Side-chain replacements in a minibinder against the ancillary SecYEG translocon subunit

The target was the ancillary SecYEG translocon subunit from Gammaproteobacteria.

Target sequence: MSTYQTDDEQVEAIKKWWKENGRSVVGGIVLGFLVIGGWQGWQSYQRNQGEAASIVFDSMRQSVASGDFDRALEAGTRLIGDYSGTAYASFAGLEMAKLAYQRGEKSVARNHLQRVVDAAPDKALRELARLRLGQLLLDMKELDALDSLLGTATLSAFAGEFAVLRGDLLVARGDVDGARRAYEEALGKGVDDETLVRMKLVDVGGGSAAS

Starting binder: DEEELEEFRNSPAYQAARREARRSGEEDPDDETVYRRYLRFLRESFPEIKSAREWKEDYLRRKEEEE

A model of the two together, with the target as the first chain:
């Protein structure tokens, strides 16, 4: 009962940290990524197309941020259709999947994520898309498809997140002991949202640190 | 892990990240730092489909049903 203030303070501290630090980190990397997307390697192959794609992607992000989902969908469709050879098509695919999910169009979201898994220009981006696809399959209760997806080796950088997803699969199948071991493995390998994983671990009867 | 860094070094994202670090006036960070920043960018830009808030809401609903 008295933990409401502690929970609120913890949430507010996370939000404050994110507001103060996350924008600086994301801003620097996003700007650098956009500059390199238009940079010399792309100028060598698709100079005008790379510049056009970056402008359309900026428009898509602005539309998402302002809640203009019709314009966001239009921009995303253009990126995927007219700029398929660029990394921005993959970024658009990830955004389109989220937008489709929010609109209740889960099959559409699945198709967008699968396309990014198949065609993204770098392994980290493909593996992120595979992770997001697995999370969607879990939400859709497509547990056999999720199991098949998890049978593939991943980058060590995402191993913790995939272990969380394996734990989630095992919870859905009623394997509480397997889920506990998967969440403990995830914490050992490192995860971005450790607090959430510890909550999941407690939920399946594990995690002494959560007590 | 070394194989992951080599894959990243050969990707377009690596050159993007290195140029941005130099433009921002940072010291020359090592490849692992650049890779971690890229992974953070991807996670933050393209977050989970079902958020932690949605999971917590489902959790609380399940606990009410058990009563």
């Amino acid at each position: 009962m008295s933990t409401y203030q502690t929970d609120d303070e913890q949430v507010e501290a996370i939000k404050k940290w994110w507001k103060e630090n996350g924008r600086s980190v994301v801003g620097g990397i996003v700007l650098g990524f956009l500059v390199i997307g238009g940079w010399q390697g792309w100028q060598s192959y698709q100079r005008n197309q790379g510049e056009a794609a970056s402008i359309v992607f900026d428009s898509m992000r602005q539309s998402v941020a302002s809640g203009d989902f019709d314009r966001a969908l239009e921009a995303g469709t253009r990126l995927i259709g007219d700029y398929s050879g660029t990394a921005y098509a993959s970024f658009a695919g990830l955004e389109m999947a989220k937008l489709a999910y929010q609109r209740g169009e889960k099959s559409v979201a699945r198709n967008h994520l699968q396309r990014v898994v198949d065609a993204a220009p770098d392994k980290a981006l493909r593996e992120l898309a595979r992770l997001r696809l697995g999370q969607l399959l879990l939400d859709m209760k497509e547990l056999d498809a999720l199991d098949s997806l998890l049978g593939t080796a991943t980058l060590s950088a995402f191993a913790g997140e995939f272990a969380v997803l394996r734990g989630d699969l095992l919870v859905a199948r009623g394997d509480v002991d397997g889920a506990r071991r998967a969440y403990e493995e995830a914490l050992g390998k490192g995860v971005d949202d450790e607090t959430l994983v510890r909550m999941k671990l407690v939920d399946v009867g594990g995690g002494s640190a959560a007590s | 892990d070394e194989e992951e860094l080599e894959e990243f070094r050969n990707s377009p994202a690596y050159q993007a990240a290195r140029r941005e670090a130099r433009r921002s006036g940072e010291e020359d960070p090592d490849d692992e730092t650049v890779y971690r920043r890229y992974l953070r960018f991807l996670r933050e830009s393209f977050p989970e489909i079902k958020s932690a808030r949605e999971w917590k809401e489902d959790y609380l609903r399940r606990k009410e049903e058990e009563e």

None of these binders was made or assayed, and all structures and binding effects are predictions.

In trial 1, the binder replacements Glu7Tyr/Leu39Ala weakened predicted binding. Glu7, in the first helix, had rested against target Lys123, whereas tyrosine only grazed target Gly85. In the third helix, the smaller Ala39 kept target Phe158 but no longer reached Ala157. The binder shifted, and its Glu4 lost contacts with target Leu155 and Ser156.

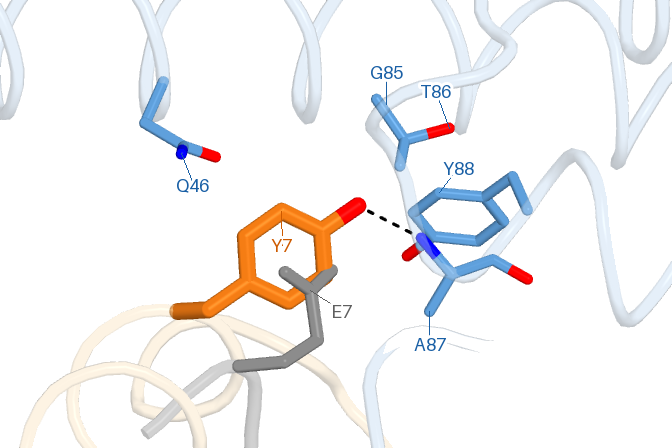
Glu7Tyr near target Gly85, Thr86 and Tyr88, with the old side chain overlaid in gray, the new one in orange and target residues in blue. Here and below, any dashes link polar atoms that lie close in one sampled model; the discussion ignores those that don't recur across predictions.

Trial 2, Glu20Lys/Arg37Phe, ranked about level with the starting design, which was retained. Neither helical position made steady contact with the target before or after, which probably explains why such different side chains were tolerated.

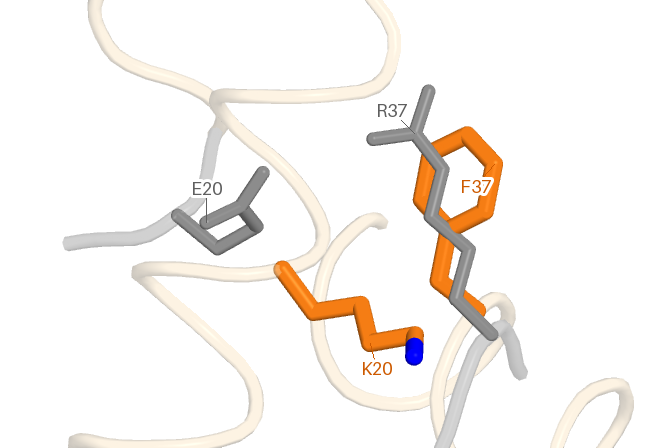
Glu20Lys/Arg37Phe, with no target residue near enough to be drawn.

With Phe41Leu/Trp55Gln in trial 3, the modelled interface deteriorated. Leucine lost the contact between binder Phe41 and target Phe91. In the fourth helix, Trp55 had covered target Leu196, Met199 and Lys200; glutamine kept Leu196 and hydrogen-bonded to Lys200 but left Met199. Reduced nonpolar contact at either site may have been responsible.

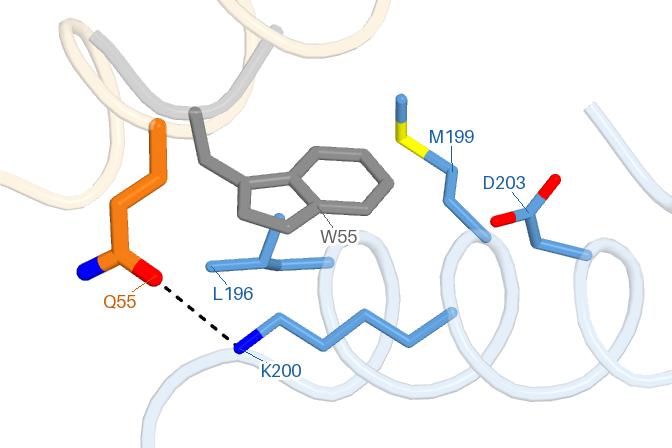
Trp55Gln beside target Leu196, Met199 and Lys200.

Glu20His/Phe46Gln, in trial 4, ranked lower than the starting design. Binder position 20 again had no steady partner. The loop residue Phe46 had sat among target Phe91, Leu94, Glu95 and Leu128. Glutamine stayed there and hydrogen-bonded to the Glu95 backbone, but a polar amide probably suited this largely hydrophobic site less well than a phenyl ring.

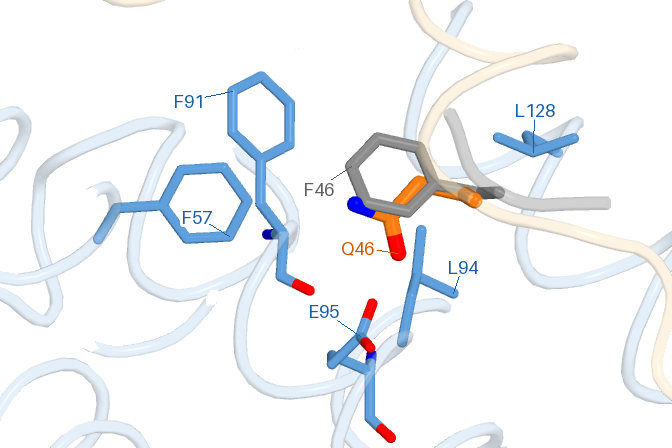
Phe46Gln among target Phe91, Leu94, Glu95 and Leu128.

Trial 5 introduced Ala13Gly/Glu48Pro, a predicted gain that became the best design so far. Loop position 48 moved from target Gln135 to Arg132. Gly13, in the second helix, only brushed the target, but nearby binder Ser11 and Pro12 gained contacts with target Asp122 and Thr86, respectively. Salt bridges to target Asp203 were lost. Glycine may have allowed a closer approach and proline may have stiffened the loop, although their effects were not separated.

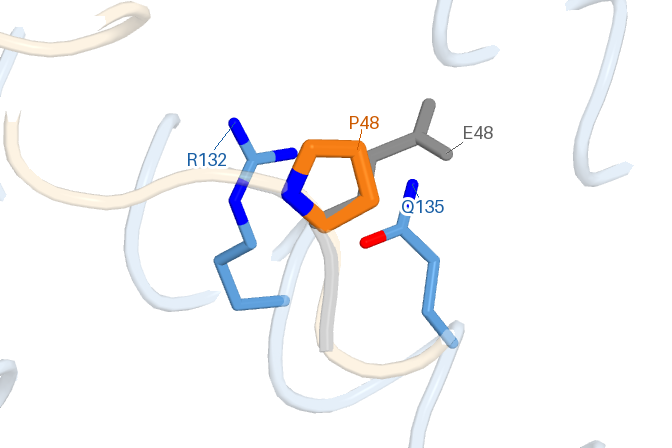
Glu48Pro next to target Arg132 and Gln135.

Pro12Val/Phe41Tyr/Pro47Leu made the binder in trial 6 less likely to bind, by the model. Val12 exchanged target Thr86 for Ala87, Tyr41 stayed against target Phe91, and Leu47 kept the backbone hydrogen bond to target Arg132. These modest changes did not clearly explain the result; removing two prolines may have loosened the binder's backbone.

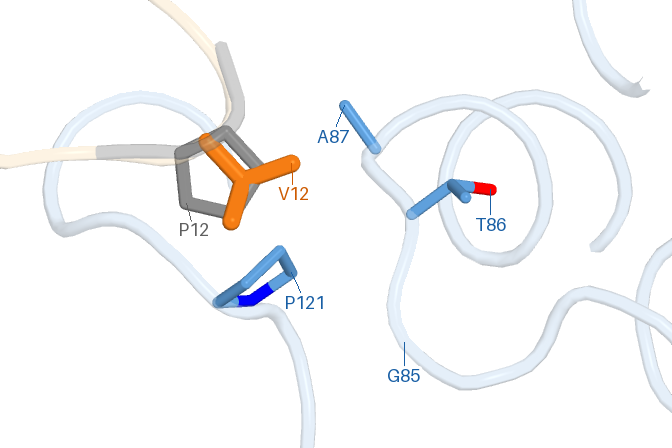
Pro12Val near target Thr86, Ala87 and Pro121.

In trial 7, Ala16Gly/Arg43Leu/Ala52Ile produced a predicted loss. Without its methyl group, binder position 16 no longer met target Tyr88 and Phe91, and nearby Arg19 also lost contacts. Leu43 kept target Phe158 but could not reproduce arginine's hydrogen bond to the Ala157 backbone or its salt bridge with Glu161. Position 52 moved from target Leu196 to Asp193, an unlikely match for isoleucine.

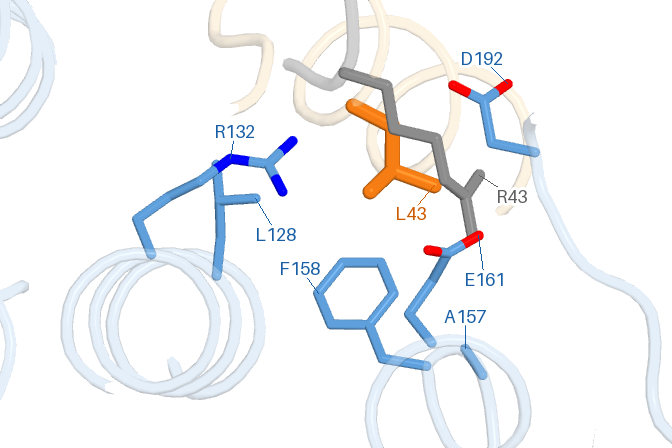
Arg43Leu beside target Ala157, Phe158 and Glu161.

Trial 8, Phe41Arg/Pro48Glu/Ile49Val, left predicted binding essentially unchanged and was not carried forward. Arg41 lost target Phe91, Glu48 returned to target Gln135, and Val49 added target Lys98 to its contacts with Tyr101 and Leu136. Gains and losses may have cancelled, or each may have mattered little.

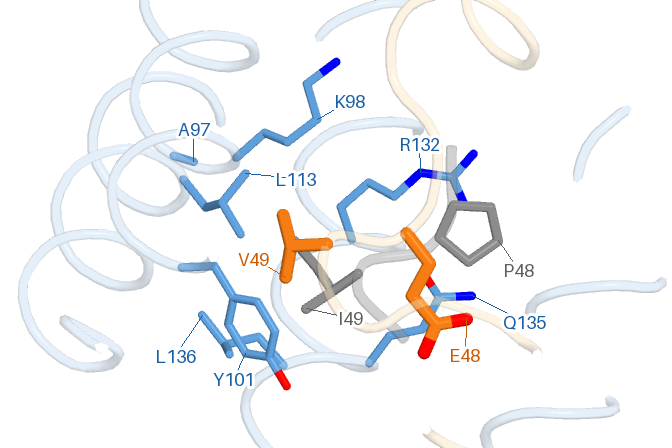
Pro48Glu/Ile49Val near target Lys98, Tyr101, Gln135 and Leu136.

With Tyr38Phe/Ile49Val/Lys63Arg in trial 9, the modelled interface improved, and all three replacements were kept. Lacking the hydroxyl, Phe38 in the third helix gave up a hydrogen bond to target Asp122 and lay against target Phe91 and Leu125. Binder Ser11 and the Gly13 backbone bonded to Asp122 instead, which may have compensated. Val49 added target Ala97 and Lys98. In the fourth helix, where Lys63 had lacked a steady partner, arginine reached target Met199 and formed a salt bridge with Asp203.

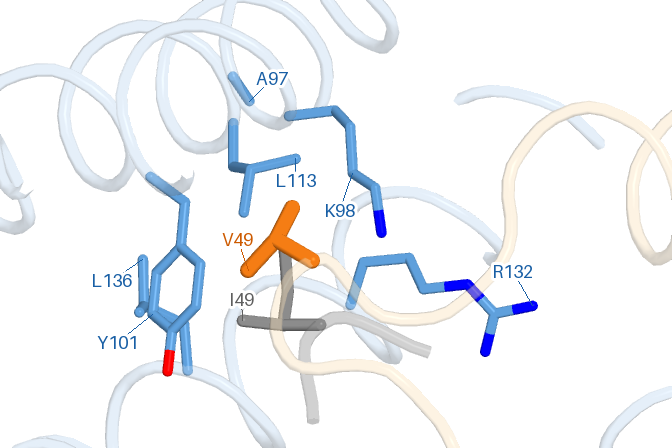
Ile49Val among target Ala97, Lys98, Tyr101 and Leu136.

Glu4Lys/Phe46Tyr, in trial 10, ranked lower than the best design so far. Binder Glu4 had touched target Leu155 and hydrogen-bonded to the Ser156 backbone, whereas lysine only skimmed that region. Tyr46 kept most of phenylalanine's neighbours but exchanged target Phe57 for Glu95. The cost could have come from the lost hydrogen bond, a hydroxyl in a nonpolar site, or both.

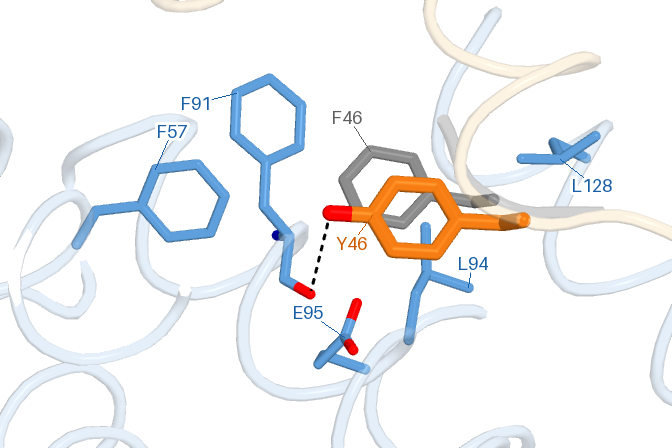
Phe46Tyr among target Phe57, Phe91, Leu94, Glu95 and Leu128.

Trial 11 made the replacements Arg19Val/Tyr35His, and predicted binding was weaker. From the second helix, Arg19 had formed a salt bridge with target Glu51 and a hydrogen bond to Tyr88. The short, uncharged valine still touched Glu51 but made neither bond. Binder position 35 lost only a glancing contact with target Leu155, suggesting that position 19 mattered more.

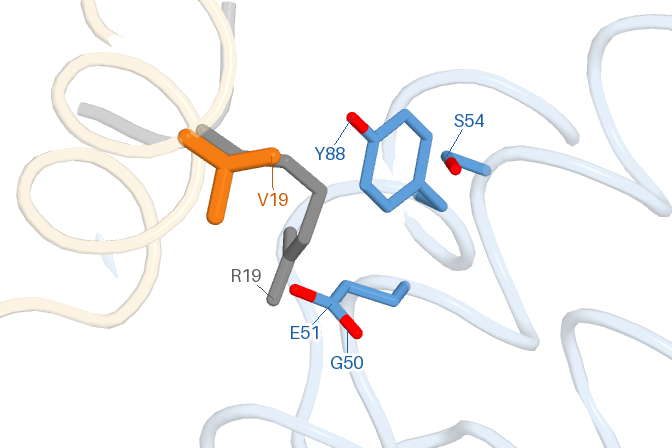
Arg19Val near target Gly50, Glu51 and Tyr88.

In trial 12, Pro29Ala/Arg43Glu ranked higher and became the best design so far. Binder loop position 29 had no steady target contact in either form. In the third helix, Glu43 lay against target Phe158, replacing arginine's hydrogen bond to the Ala157 backbone. These contacts offered no clear reason for the gain.

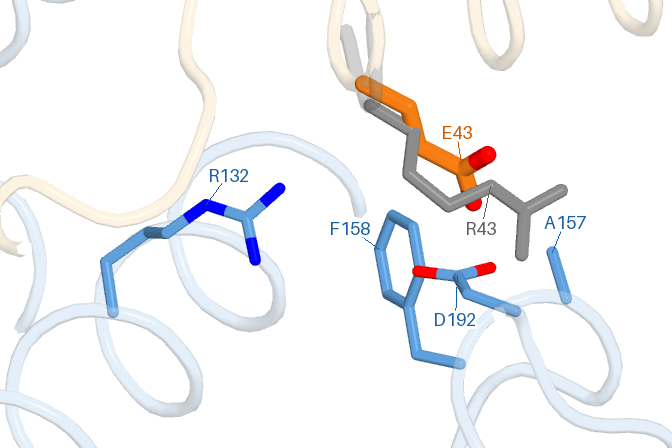
Arg43Glu beside target Arg132, Ala157 and Phe158.

Phe38Tyr/Pro47Asn brought a large predicted loss in trial 13. The restored hydroxyl bonded to target Asp122 while binder Ser11 lost its bond there, consistent with competition for the carboxylate. Asn47 made fuller contact with target Arg132 than proline had, but may have left the loop more flexible. Binder Arg23 also lost its hydrogen bond to target Ser54.

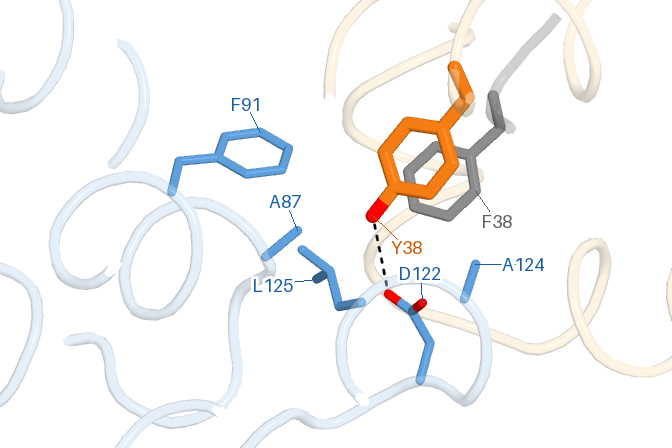
Phe38Tyr near target Phe91, Asp122 and Ala124.

Trial 14 restored three starting residues through Phe38Tyr/Glu43Arg/Arg63Lys, and the modelled interface deteriorated. Tyr38 again bonded to target Asp122 in place of binder Ser11. Lys63 kept the salt bridge with target Asp203 but lost Met199. Arg43 gained salt bridges with target Glu161 and Asp192, so additional charge pairs did not ensure a higher rank.

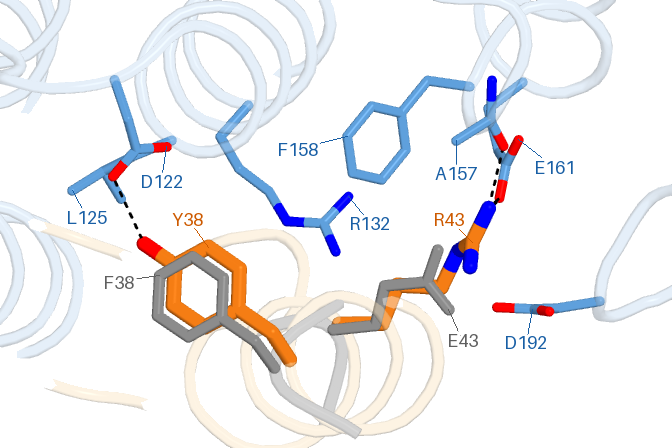
Phe38Tyr/Glu43Arg with target Asp122, Phe158, Glu161 and Asp192.

After Arg23Glu/Pro48Leu in trial 15, the design was far less likely to bind, by the model. Reversing the charge in the second helix removed a salt bridge with target Asp58 and a hydrogen bond to Ser54. Leu48 spread onto target Ala97, Lys98, Tyr101 and Leu136, apparently crowding binder Val49, which lost Ala97 and Lys98.

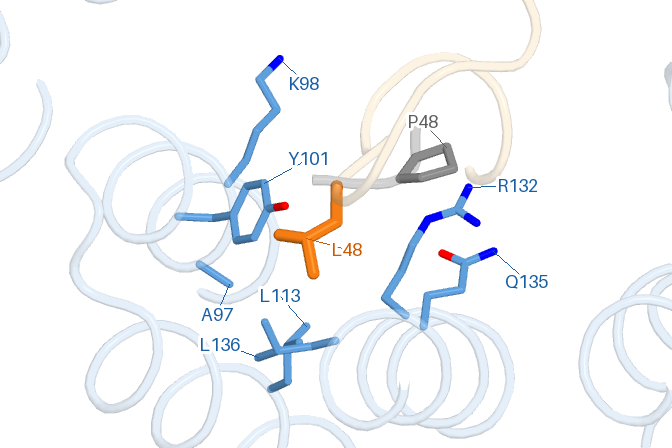
Pro48Leu among target Ala97, Lys98, Tyr101, Arg132 and Leu136.

The best design overall came from trial 12. It carried Ala13Gly/Pro29Ala/Tyr38Phe/Arg43Glu/Glu48Pro/Ile49Val/Lys63Arg, ranked far higher than the starting design and had a confidently predicted interface.

Final binder: DEEELEEFRNSPGYQAARREARRSGEEDADDETVYRRFLRFLEESFPPVKSAREWKEDYLRRREEEE

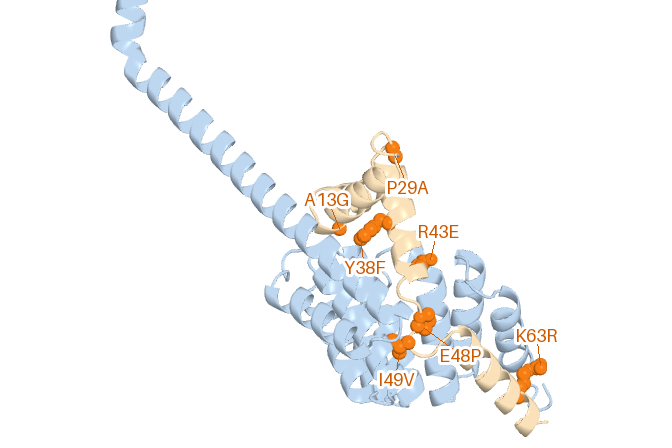
The final complex, with the target in pale blue, the binder in pale orange and the replaced side chains as orange spheres.

The predictions favored a nonpolar centre, with binder Ala16, Phe38, Phe41, Leu42 and Phe46 gathered around target Phe91, and Val49 against target Ala97, Lys98, Tyr101 and Leu136. Around it, they favored arginines at binder positions 19, 23 and 63, facing target Glu51, Asp58 and Asp203, along with glutamates at 4, 7 and 43 and a large aromatic residue at 55. The preferred designs had glycine at binder position 13 and prolines at 12, 47 and 48, and left target Asp122 to binder Ser11 and Gly13.

The predictions disfavored polar groups at binder positions 38 and 46, charge reversal at 4 or 23, a short side chain at 19, leucine at 48 and the loss of Pro47. Because every trial combined replacements, these preferences for individual positions remain inferences.